Scientist: What is the target, and how does the starting nanobody sit on it?
The target, a nucleoside-diphosphate-sugar epimerase from Actinomycetes, possibly one domain of it: MRIVGRGFIAGNLAGIAGRHPDAVVLAAGVSSTHVTDPAEFTREHDLLADVVRRCAEEDLRLVVLSSASHAMYGSTDVPATELDPVDPVSPYGRHKLALERRVAESGVPWLVLRLSHVVGAGQRPHQLLPAFVEQVRSGVVRLHRDTFRDLVDVRDVVSAVDGLLAAGVRDEVVNVASGTPYPVGAIAEGVRARMGLPARQEVVDATPVRTAVSTARLRAAVPGLAPLGGDAYLERLLDRYVRHYPAPVPTP
The starting nanobody, numbered sequentially along the chain: QVQLQESGGGLVQAGGSLRLSCAASGRTLKYYIFGWFRKAPGKEREFVAAINLGGDKTYYADSVKGRFAFSRDNAKNTVYLQMNSLKPEDTAVYYCVAMWGLGGGISRPENYDYWGQGTQVTVSS

Predicted complex (target, then binder):
Amino acid sequence: MRIVGRGFIAGNLAGIAGRHPDAVVLAAGVSSTHVTDPAEFTREHDLLADVVRRCAEEDLRLVVLSSASHAMYGSTDVPATELDPVDPVSPYGRHKLALERRVAESGVPWLVLRLSHVVGAGQRPHQLLPAFVEQVRSGVVRLHRDTFRDLVDVRDVVSAVDGLLAAGVRDEVVNVASGTPYPVGAIAEGVRARMGLPARQEVVDATPVRTAVSTARLRAAVPGLAPLGGDAYLERLLDRYVRHYPAPVPTP
Amino acid sequence: QVQLQESGGGLVQAGGSLRLSCAASGRTLKYYIFGWFRKAPGKEREFVAAINLGGDKTYYADSVKGRFAFSRDNAKNTVYLQMNSLKPEDTAVYYCVAMWGLGGGISRPENYDYWGQGTQVTVSS
């Protein structure tokens, strides 16, 4: 497997790089839902065009990373499926949907992975868990009211990529998520408790955000995948990763 | 690219029925929302119906709700508009339309990326 990119997801895919020699994974894209710079979006589109051309020339499969976050699905009453219509309103969400369409219309064999909030080793400082670690060190954690995040272990994302490619899944959109929207207050308290530091939570008014994601397609395609989601899954994520986030880091 | 070809239009008396078909061609058509719009002389394009990616939800304009039924056959890459209890006001050119995965603004013609050439439906008194 060829990995295009050097970021968090790309680094964690390195362990399976010797597998799936007919596949390319584009893991060099926009990774923050807050990005609005058109140059960043244009750069990812141009990179996609180059990778598509190479896949066509070399008869390769193309894996593209998209989002299963609120930026794609909004807030949901029932778990969002890959066959539900989407109406992304942010520049980031519209960009990811445009990439999905472009790869689907490219003529190469494709796989789009809509990722929830991926956690693991090598996360950037602006991402949720490293940001909470820094806020706990400062003594105050700011939480958006009525806000939830579906957290998925990068190790399970890697296993999902490996399993989907081994199963020969192509020309599909697949949600890769834990399937559990965790309250940000529970995440932040779990971080604080593992650091053993005092910190208070400061609730900030915000538009409610809760995105439930269906993993039914992923589980059907990769039946050997370890169970995802629930409270025990969050506890394992926090036990595994909280101590690996460096301090001090520049805060966003 | 998606290509759309309508058929099944024609002349029918008021109270009658027609079934419109739209044959779609392209790759991975299951990720598209399909719809129908109509254009009558002297009127703007009007939303008629849409069907979700999986075919599990259908949407209708108030003027056709209860009379028209939209269905999708993914095995044949074809969508159908069953039009019952037709009225002279249903006289228009009917266009099959498609858009990639976008669920917002299903009634807005500018959101649809692909349009068929249209089929004439004429309902006489």

Colleague: CDR1 and CDR3 do most of the work, with CDR2 at the edge. In CDR1, Arg27 and Lys30 form salt bridges with target Asp171 and Glu172, Tyr31 lies against target Leu83, Trp110 and Val173, and Tyr32 hydrogen-bonds to target Glu105. In CDR3, Trp100 covers the target helix around Leu97 and Arg101, Gly101 and Gly103 pair with the backbone of target Val86, and Asp113 forms a salt bridge with target Arg101. Both these structures and the verdicts on each mutation are computed; no affinity has been measured.

Scientist: The first trial makes two CDR1 mutations, Thr28 to Ile and Tyr32 to Phe. Is the variant a tighter or a looser binder?

Colleague: Looser, by a wide predicted margin, so the start remains the best design so far. Thr28 touches target Trp110 and Asp171, while Tyr32 hydrogen-bonds to target Glu105. The model no longer places the variant reliably, so its new contacts can't be read. Phe cannot make Tyr's hydrogen bond, which may be part of the problem, but the two mutations aren't separated.

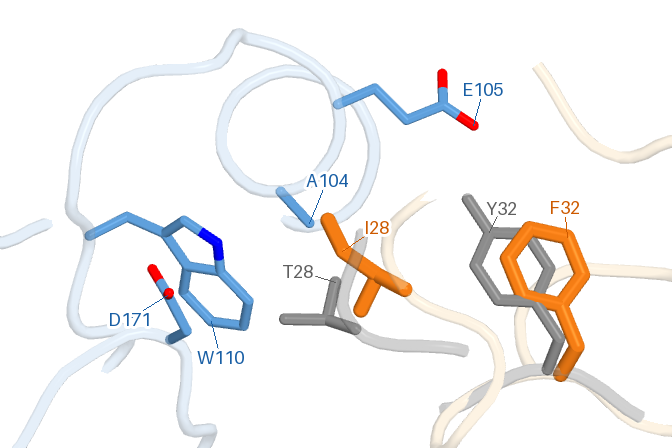
Thr28 to Ile and Tyr32 to Phe near target Ala104, Glu105, Trp110 and Asp171, with the old side chains gray, the new ones orange and the target blue. Throughout, dashed lines are the polar contacts of just the one model drawn; the description keeps to bonds found in a majority of the models.

Scientist: The second trial pairs Gly55 to Thr in CDR2 with Tyr114 to Arg late in CDR3. How does that change engagement?

Colleague: It strengthens engagement, according to the prediction, and becomes the best design so far. Thr55 now rests on target Leu83, which Gly55 did not reach, and nearby Asn52 hydrogen-bonds to that residue's backbone. Arg114, however, loses Tyr's hydrogen bonds to target Arg101 and Glu105 and finds no steady partner. The gain may come from the CDR2 side, but the contacts don't settle it.

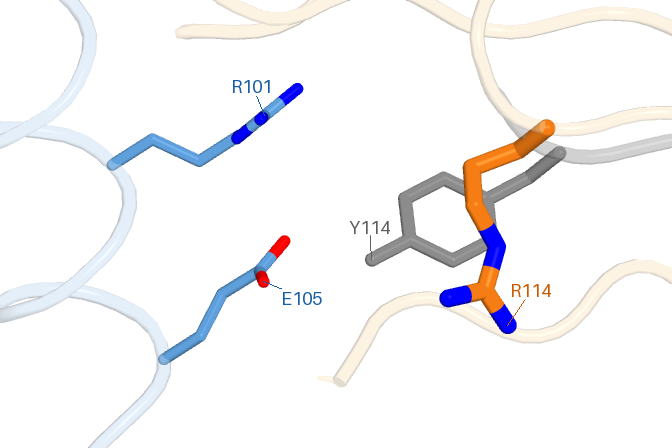
Tyr114 to Arg beside target Arg101 and Glu105.

Scientist: Next, a single mutation at the same CDR3 position, Arg114 to His. Is its effect on affinity positive, negative or null?

Colleague: Positive, as predicted, and His114 is carried forward. Arg114 had no steady contact; His114 hydrogen-bonds to target Glu105. A polar ring facing an acidic residue is a plausible reason for the gain. This mutation stands alone, so the credit is His's over Arg, though not necessarily over the original Tyr.

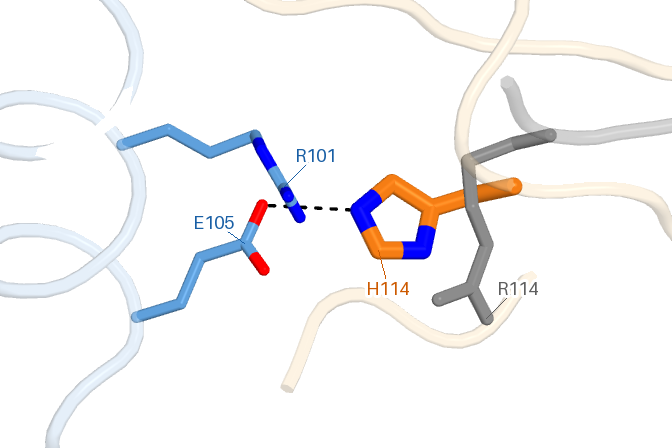
Arg114 to His beside target Arg101 and Glu105.

Scientist: The fourth trial changes two more CDR3 residues, Trp100 to Tyr and Leu102 to Arg. Tighter or looser?

Colleague: Tighter, the prediction says, and both mutations join the best design so far. Tyr100 keeps the helix contacts with target Leu97, Glu100, Arg101 and Ala104, and the hydrogen bond to Glu100, but gives up Trp's reach to target Trp110 and Val173. Leu102 made only glancing contact, whereas Arg102 forms a salt bridge with target Asp87. That pairing of opposite charges probably helps, though the trial doesn't isolate it.

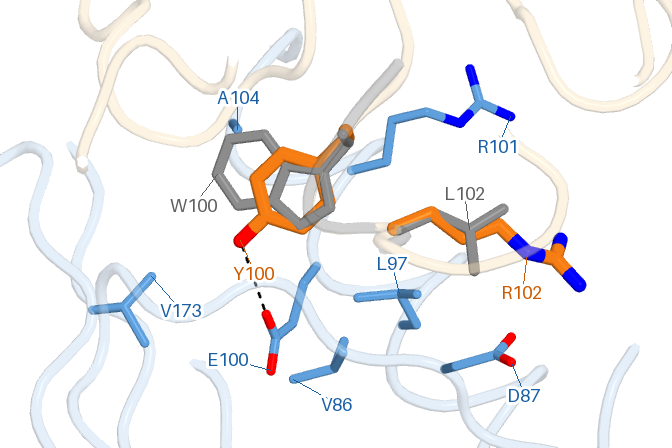
Trp100 to Tyr and Leu102 to Arg, with target Val86, Asp87, Leu97, Glu100, Arg101, Ala104 and Val173.

Scientist: Trial five puts a mutation in each CDR: Arg27 to Asn, Thr55 to Asn and Gly101 to Tyr. How does engagement respond?

Colleague: It weakens sharply in the prediction, and the best design so far stands. Asn27 loses Arg's salt bridge with target Asp171 and touches Glu105 instead. Asn55 lets go of target Leu83. Tyr101 keeps the backbone pairing with target Val86 and adds contact with Leu83 and Pro85. The contacts don't show which mutation does the damage.

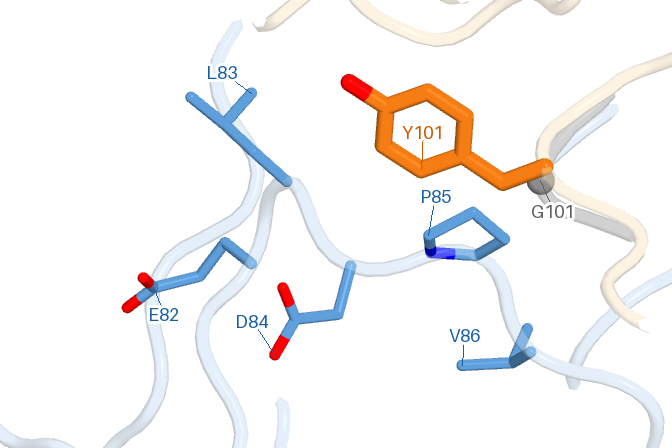
Gly101 to Tyr near target Glu82, Leu83, Asp84, Pro85 and Val86.

Scientist: Trial six takes Tyr32 to Phe in CDR1, with Tyr100 to Ala and Asp113 to Thr in CDR3. Positive, negative or null?

Colleague: Negative, and strongly so by prediction; nothing is carried forward. Before the change, Tyr32 hydrogen-bonds to target Glu105, Tyr100 covers the helix and hydrogen-bonds to Glu100, and Asp113 pairs with Arg101. The variant's placement is too uncertain to read. Together the replacements remove an aromatic ring, a negative charge and polar groups, a likely cause as a set, with no single culprit.

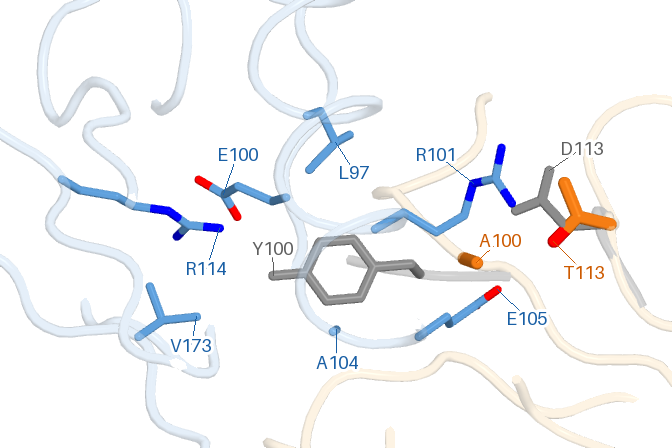
Tyr100 to Ala and Asp113 to Thr, laid onto the earlier design's pose, near target Leu97, Glu100, Arg101, Ala104 and Glu105.

Scientist: Trial seven combines Tyr31 to Arg in CDR1 with Gly104 to Tyr in CDR3. Is that tighter or looser?

Colleague: Much looser, on the model's estimate, so the best design so far is unchanged. Tyr31 nestles among target Leu83, Trp110 and Val173 while hydrogen-bonding to Glu172 and Arg217. Gly104 only grazes Val86 and Asp87. No trustworthy pose emerges for the variant. Arg has no aromatic ring to fill Tyr31's place, which may matter, but the bulky Tyr104 could equally be at fault.

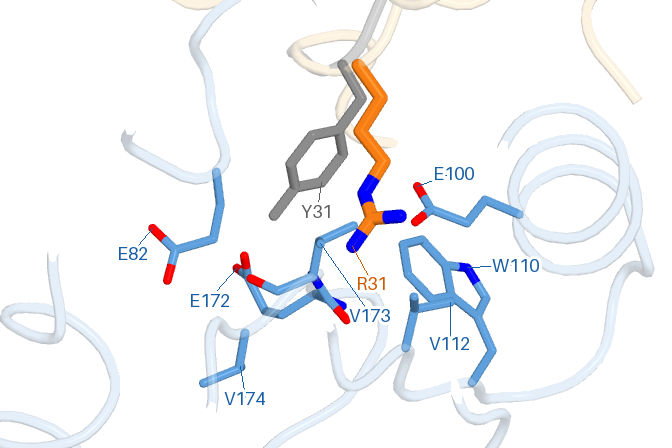
Tyr31 to Arg, laid onto the earlier design's pose, near target Glu82, Trp110, Glu172 and Val173.

Scientist: Trial eight has Tyr32 to Thr in CDR1, plus Gly101 to Ser and Gly104 to Gln in CDR3. What happens to engagement?

Colleague: It is expected to weaken a great deal, and the mutations are dropped. Tyr32 loses its place against target Glu105, and Gly101 is the residue whose backbone pairs with target Val86. The variant's own contacts are unresolved. Thr keeps a hydroxyl but lacks Tyr's ring, a possible reason, though the two glycine changes confuse the picture.

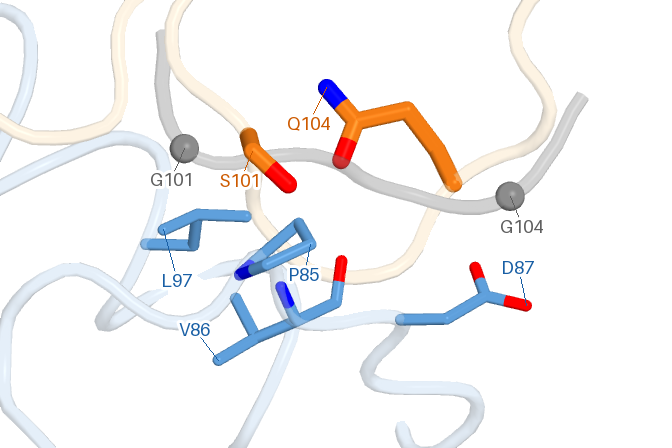
Gly101 to Ser and Gly104 to Gln, laid onto the earlier design's pose, near target Pro85, Val86, Asp87 and Leu97.

Scientist: Trial nine returns to position 31 with Tyr31 to Ile, and adds Gly54 to Tyr in CDR2. What sign does the effect have?

Colleague: Negative again, with a large predicted loss, and the best design so far holds. Ile is greasy enough for target Leu83 and Val173, but it cannot make Tyr31's hydrogen bonds to Glu172 and Arg217. That is a reasonable suspicion only: Gly54 barely meets Leu83, Tyr54 is far bulkier, and the model gives no dependable pose.

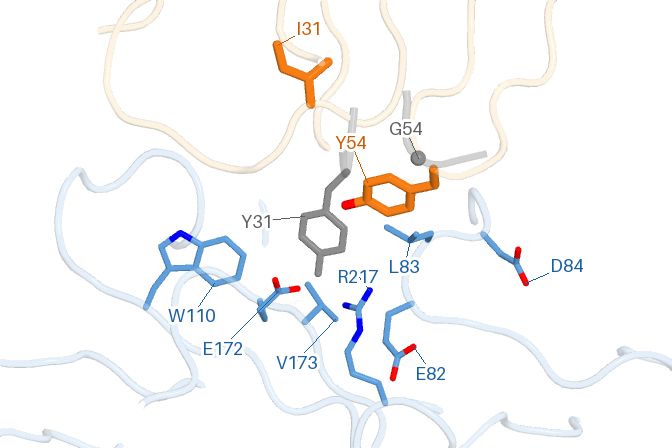
Tyr31 to Ile and Gly54 to Tyr, laid onto the earlier design's pose, near target Leu83, Trp110, Glu172, Val173 and Arg217.

Scientist: Trial ten tries Tyr31 to His, together with Asn52 to Asp in CDR2. Tighter or looser?

Colleague: Far looser, by prediction, and not kept. This time the pose is readable. His31 retains only target Val173, losing Leu83, Trp110 and the hydrogen bonds to Glu172 and Arg217. Residue 52 has slight contact with Leu83 and Pro85 either way. The smaller ring's lost contacts are therefore the likelier cause, though Asp's added charge isn't ruled out.

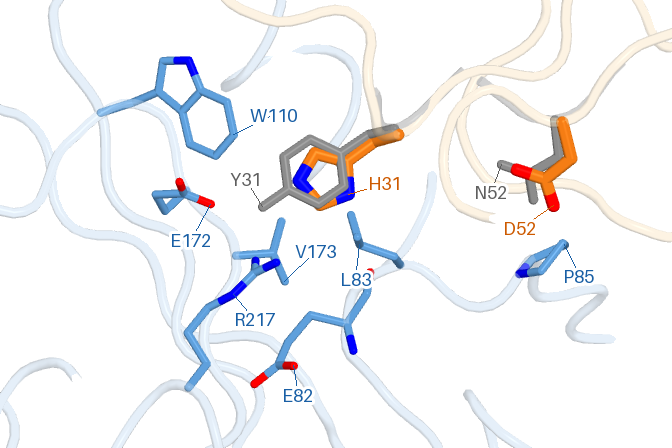
Tyr31 to His and Asn52 to Asp near target Leu83, Pro85, Trp110, Glu172, Val173 and Arg217.

Scientist: Trial eleven stays in CDR1 with Arg27 to His and Tyr32 to Asp. How does engagement change?

Colleague: It weakens severely in the computed ranking, so the best design so far remains. Arg27 had its salt bridge with target Asp171 and a hydrogen bond to the backbone of Val108; Tyr32 had Glu105. The new arrangement can't be read with confidence. Asp32 would bring a negative charge towards Glu105, which is likely unfavorable, but His27 changes at the same time.

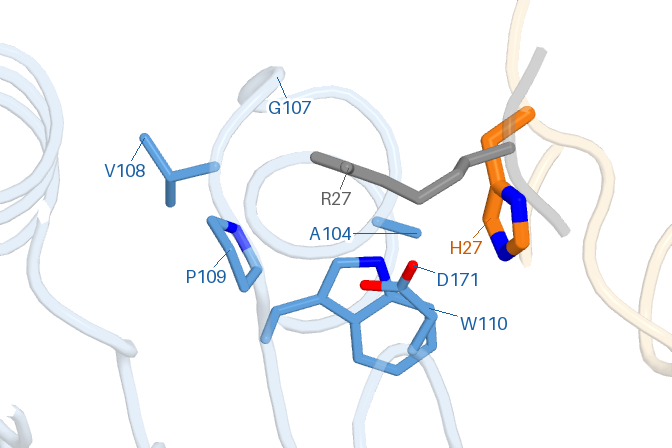
Arg27 to His, laid onto the earlier design's pose, near target Gly107, Val108, Trp110 and Asp171.

Scientist: Trial twelve joins Thr28 to Phe in CDR1 with Arg102 to Leu and His114 to Tyr in CDR3. Positive, negative or null?

Colleague: Negative, a plain predicted loss rather than a collapse; none is carried forward. Phe28 still meets target Trp110 and Asp171, and Tyr114 still hydrogen-bonds to Glu105. Leu102 gains Pro85 and a backbone pairing with Val86, but it cannot replace Arg's salt bridge with Asp87. That lost charge pairing is a fair candidate, not an isolated cause.

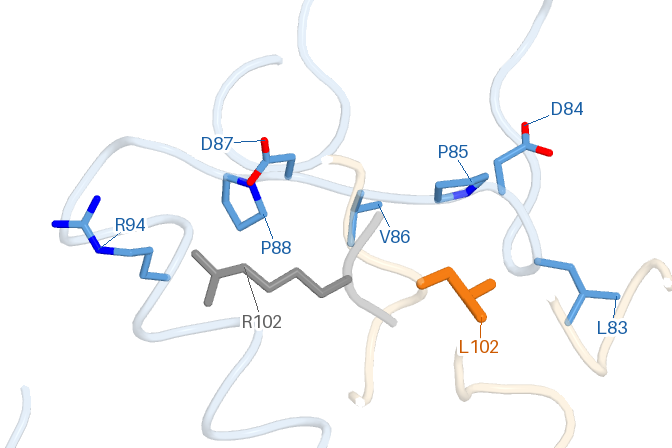
Arg102 to Leu near target Pro85, Val86, Asp87 and Pro88.

Scientist: Trial thirteen uses greasy replacements: Arg27 to Leu and Tyr32 to Leu in CDR1, and Gly54 to Met in CDR2. Tighter or looser?

Colleague: Looser by a large predicted step, and the best design so far stays put. The model loses its grip on where this variant sits. Leu32 can offer target Glu105 neither an aromatic ring nor a hydrogen bond, a probable handicap. Leu27 also gives up the charge that faced Asp171, so the blame is shared.

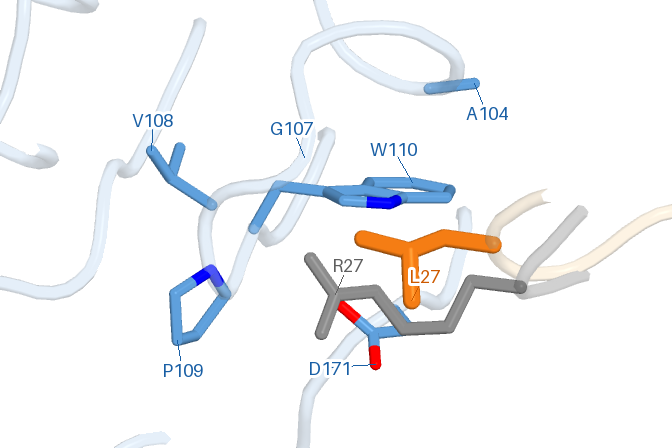
Arg27 to Leu near target Gly107, Val108, Trp110 and Asp171.

Scientist: Trial fourteen is gentler on charge: Arg27 to Lys, Tyr32 to Ser and Gly54 to Asn. Does engagement survive?

Colleague: No, it is predicted to weaken heavily, and the mutations are discarded. Lys27 keeps the positive charge near target Asp171, yet the pose is still unreliable. Ser32 has a hydroxyl but no ring to lie against Glu105, which fits the other losses at position 32. Asn54 is a third change, so this remains an inference.

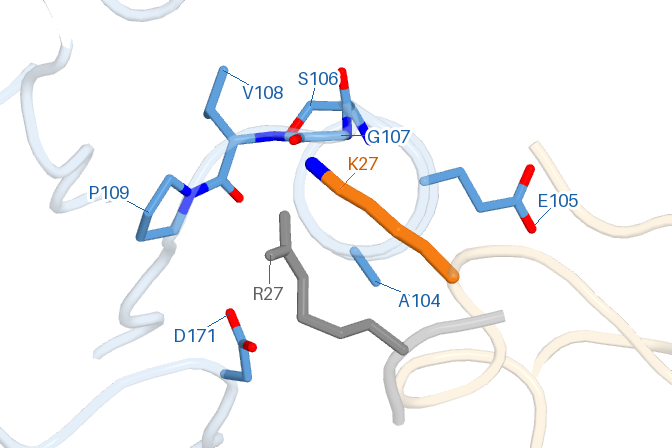
Arg27 to Lys, laid onto the earlier design's pose, near target Glu105, Val108 and Asp171.

Scientist: Trial fifteen combines Arg27 to Thr and Ile33 to Thr in CDR1 with Asp56 to Gly in CDR2. What sign does the effect have?

Colleague: Positive, by prediction, and all three mutations enter the best design so far. Thr27 drops the salt bridge with target Asp171 but hydrogen-bonds to the backbone of Ala104. Residues 33 and 56 have little or no contact before or after. Elsewhere, the backbones of Gly103 and Gly104 now hydrogen-bond to Asp87, and His114 settles against Glu105. Those new contacts may outweigh the lost charge pairing, though which mutation brings them is unclear.

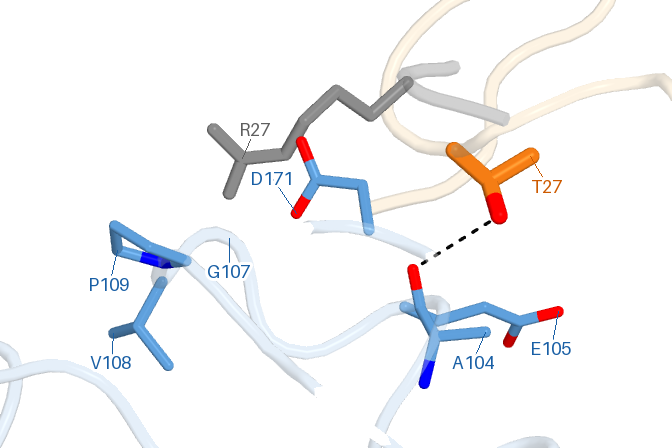
Arg27 to Thr near target Ala104, Glu105, Gly107, Val108 and Asp171.

Scientist: Trial sixteen mutates CDR3 twice, Arg102 to Leu and Gly104 to Lys. Tighter or looser?

Colleague: Looser, a plain predicted loss, so the best design so far is kept. Arg102 now lies along target Leu97; Leu102 only brushes Pro85 and Val86. Lys104 reaches Asp87, but the backbone hydrogen bonds from residues 103 and 104 to that Asp disappear. Their loss probably costs more than the new contact returns, with the two mutations unseparated.

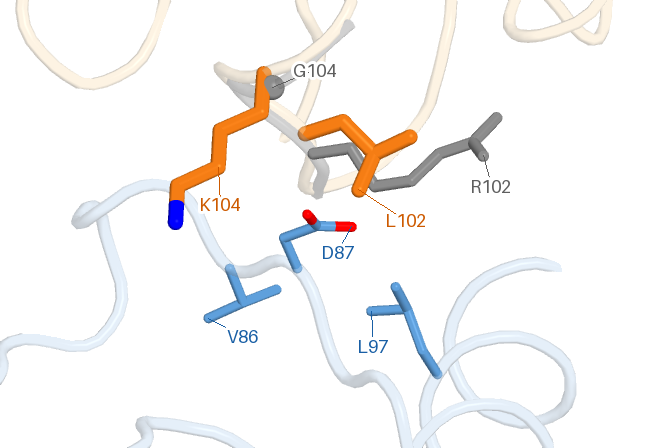
Arg102 to Leu and Gly104 to Lys near target Val86, Asp87 and Leu97.

Scientist: Trial seventeen reverts Thr55 to Gly in CDR2 and adds Gly103 to Ala and His114 to Tyr in CDR3. How does engagement change?

Colleague: It weakens, by a plain predicted amount, and nothing is adopted. Tyr114 keeps His's contacts with target Glu105, so the contacts there explain nothing. Ala103 touches Pro85, but the backbone hydrogen bonds from 103 and 104 to Asp87 vanish, a likely contributor. Gly55 also gives up slight contact with Leu83, Asp84 and Pro85.

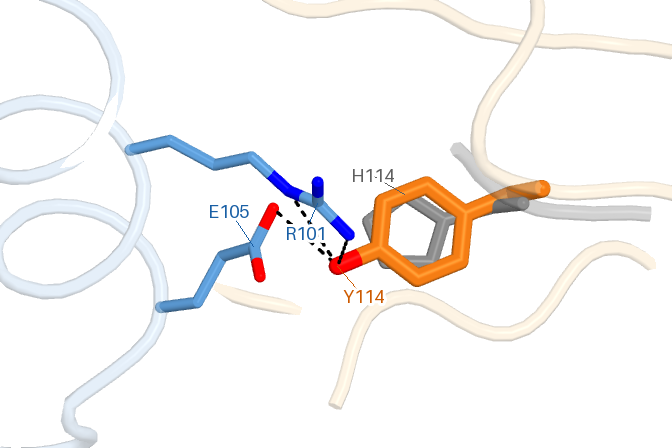
His114 to Tyr beside target Arg101 and Glu105.

Scientist: Which design finishes on top?

Colleague: The one from trial fifteen, predicted to be far better than the start.
The final design: QVQLQESGGGLVQAGGSLRLSCAASGTTLKYYTFGWFRKAPGKEREFVAAINLGTGKTYYADSVKGRFAFSRDNAKNTVYLQMNSLKPEDTAVYYCVAMYGRGGGISRPENYDHWGQGTQVTVSS

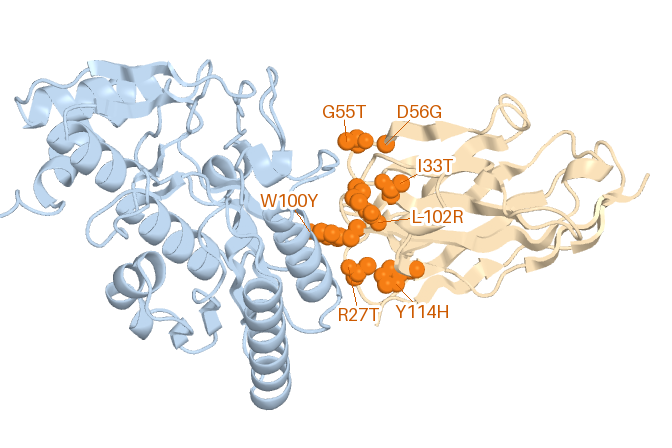
The whole final complex, with the target pale blue, the binder pale orange and the side chains that differ from the start as orange spheres.

Scientist: So what does this target want from a binder?

Colleague: The predictions favor Tyr at 31 and 32. At 31, Arg, Ile and His all lose badly, consistent with a need for both a broad ring and hydrogen bonding near target Glu172 and Arg217. At 32, Phe, Thr, Asp, Leu and Ser all fail, suggesting that ring and hydroxyl are both useful beside Glu105. Every one of those trials carried other mutations, so the pattern is suggestive, not proof.

Scientist: And in CDR3?

Colleague: Keep an aromatic residue with hydrogen-bonding ability at 100, against the target helix, and an acid at 113 for Arg101; their replacements were tested only together. Favor Arg over Leu at 102, near Asp87 and Leu97. Keep 101, 103 and 104 as glycines, since every trial that replaced one lost, always in company. At 114, His beats Arg outright, while its edge over Tyr is less certain.

Scientist: Where is there freedom, and what should be avoided?

Colleague: Position 27 can lose its charge, since Thr appears in the best design, though other replacements sat in losing combinations. Thr at 55 offers modest contact with the Leu83 loop. Avoid trading the polar rings of CDR1 for plain greasy or small side chains, and avoid bulk in the CDR3 glycines. Lys30, paired with Glu172, was never varied, so keeping it is only a sensible default.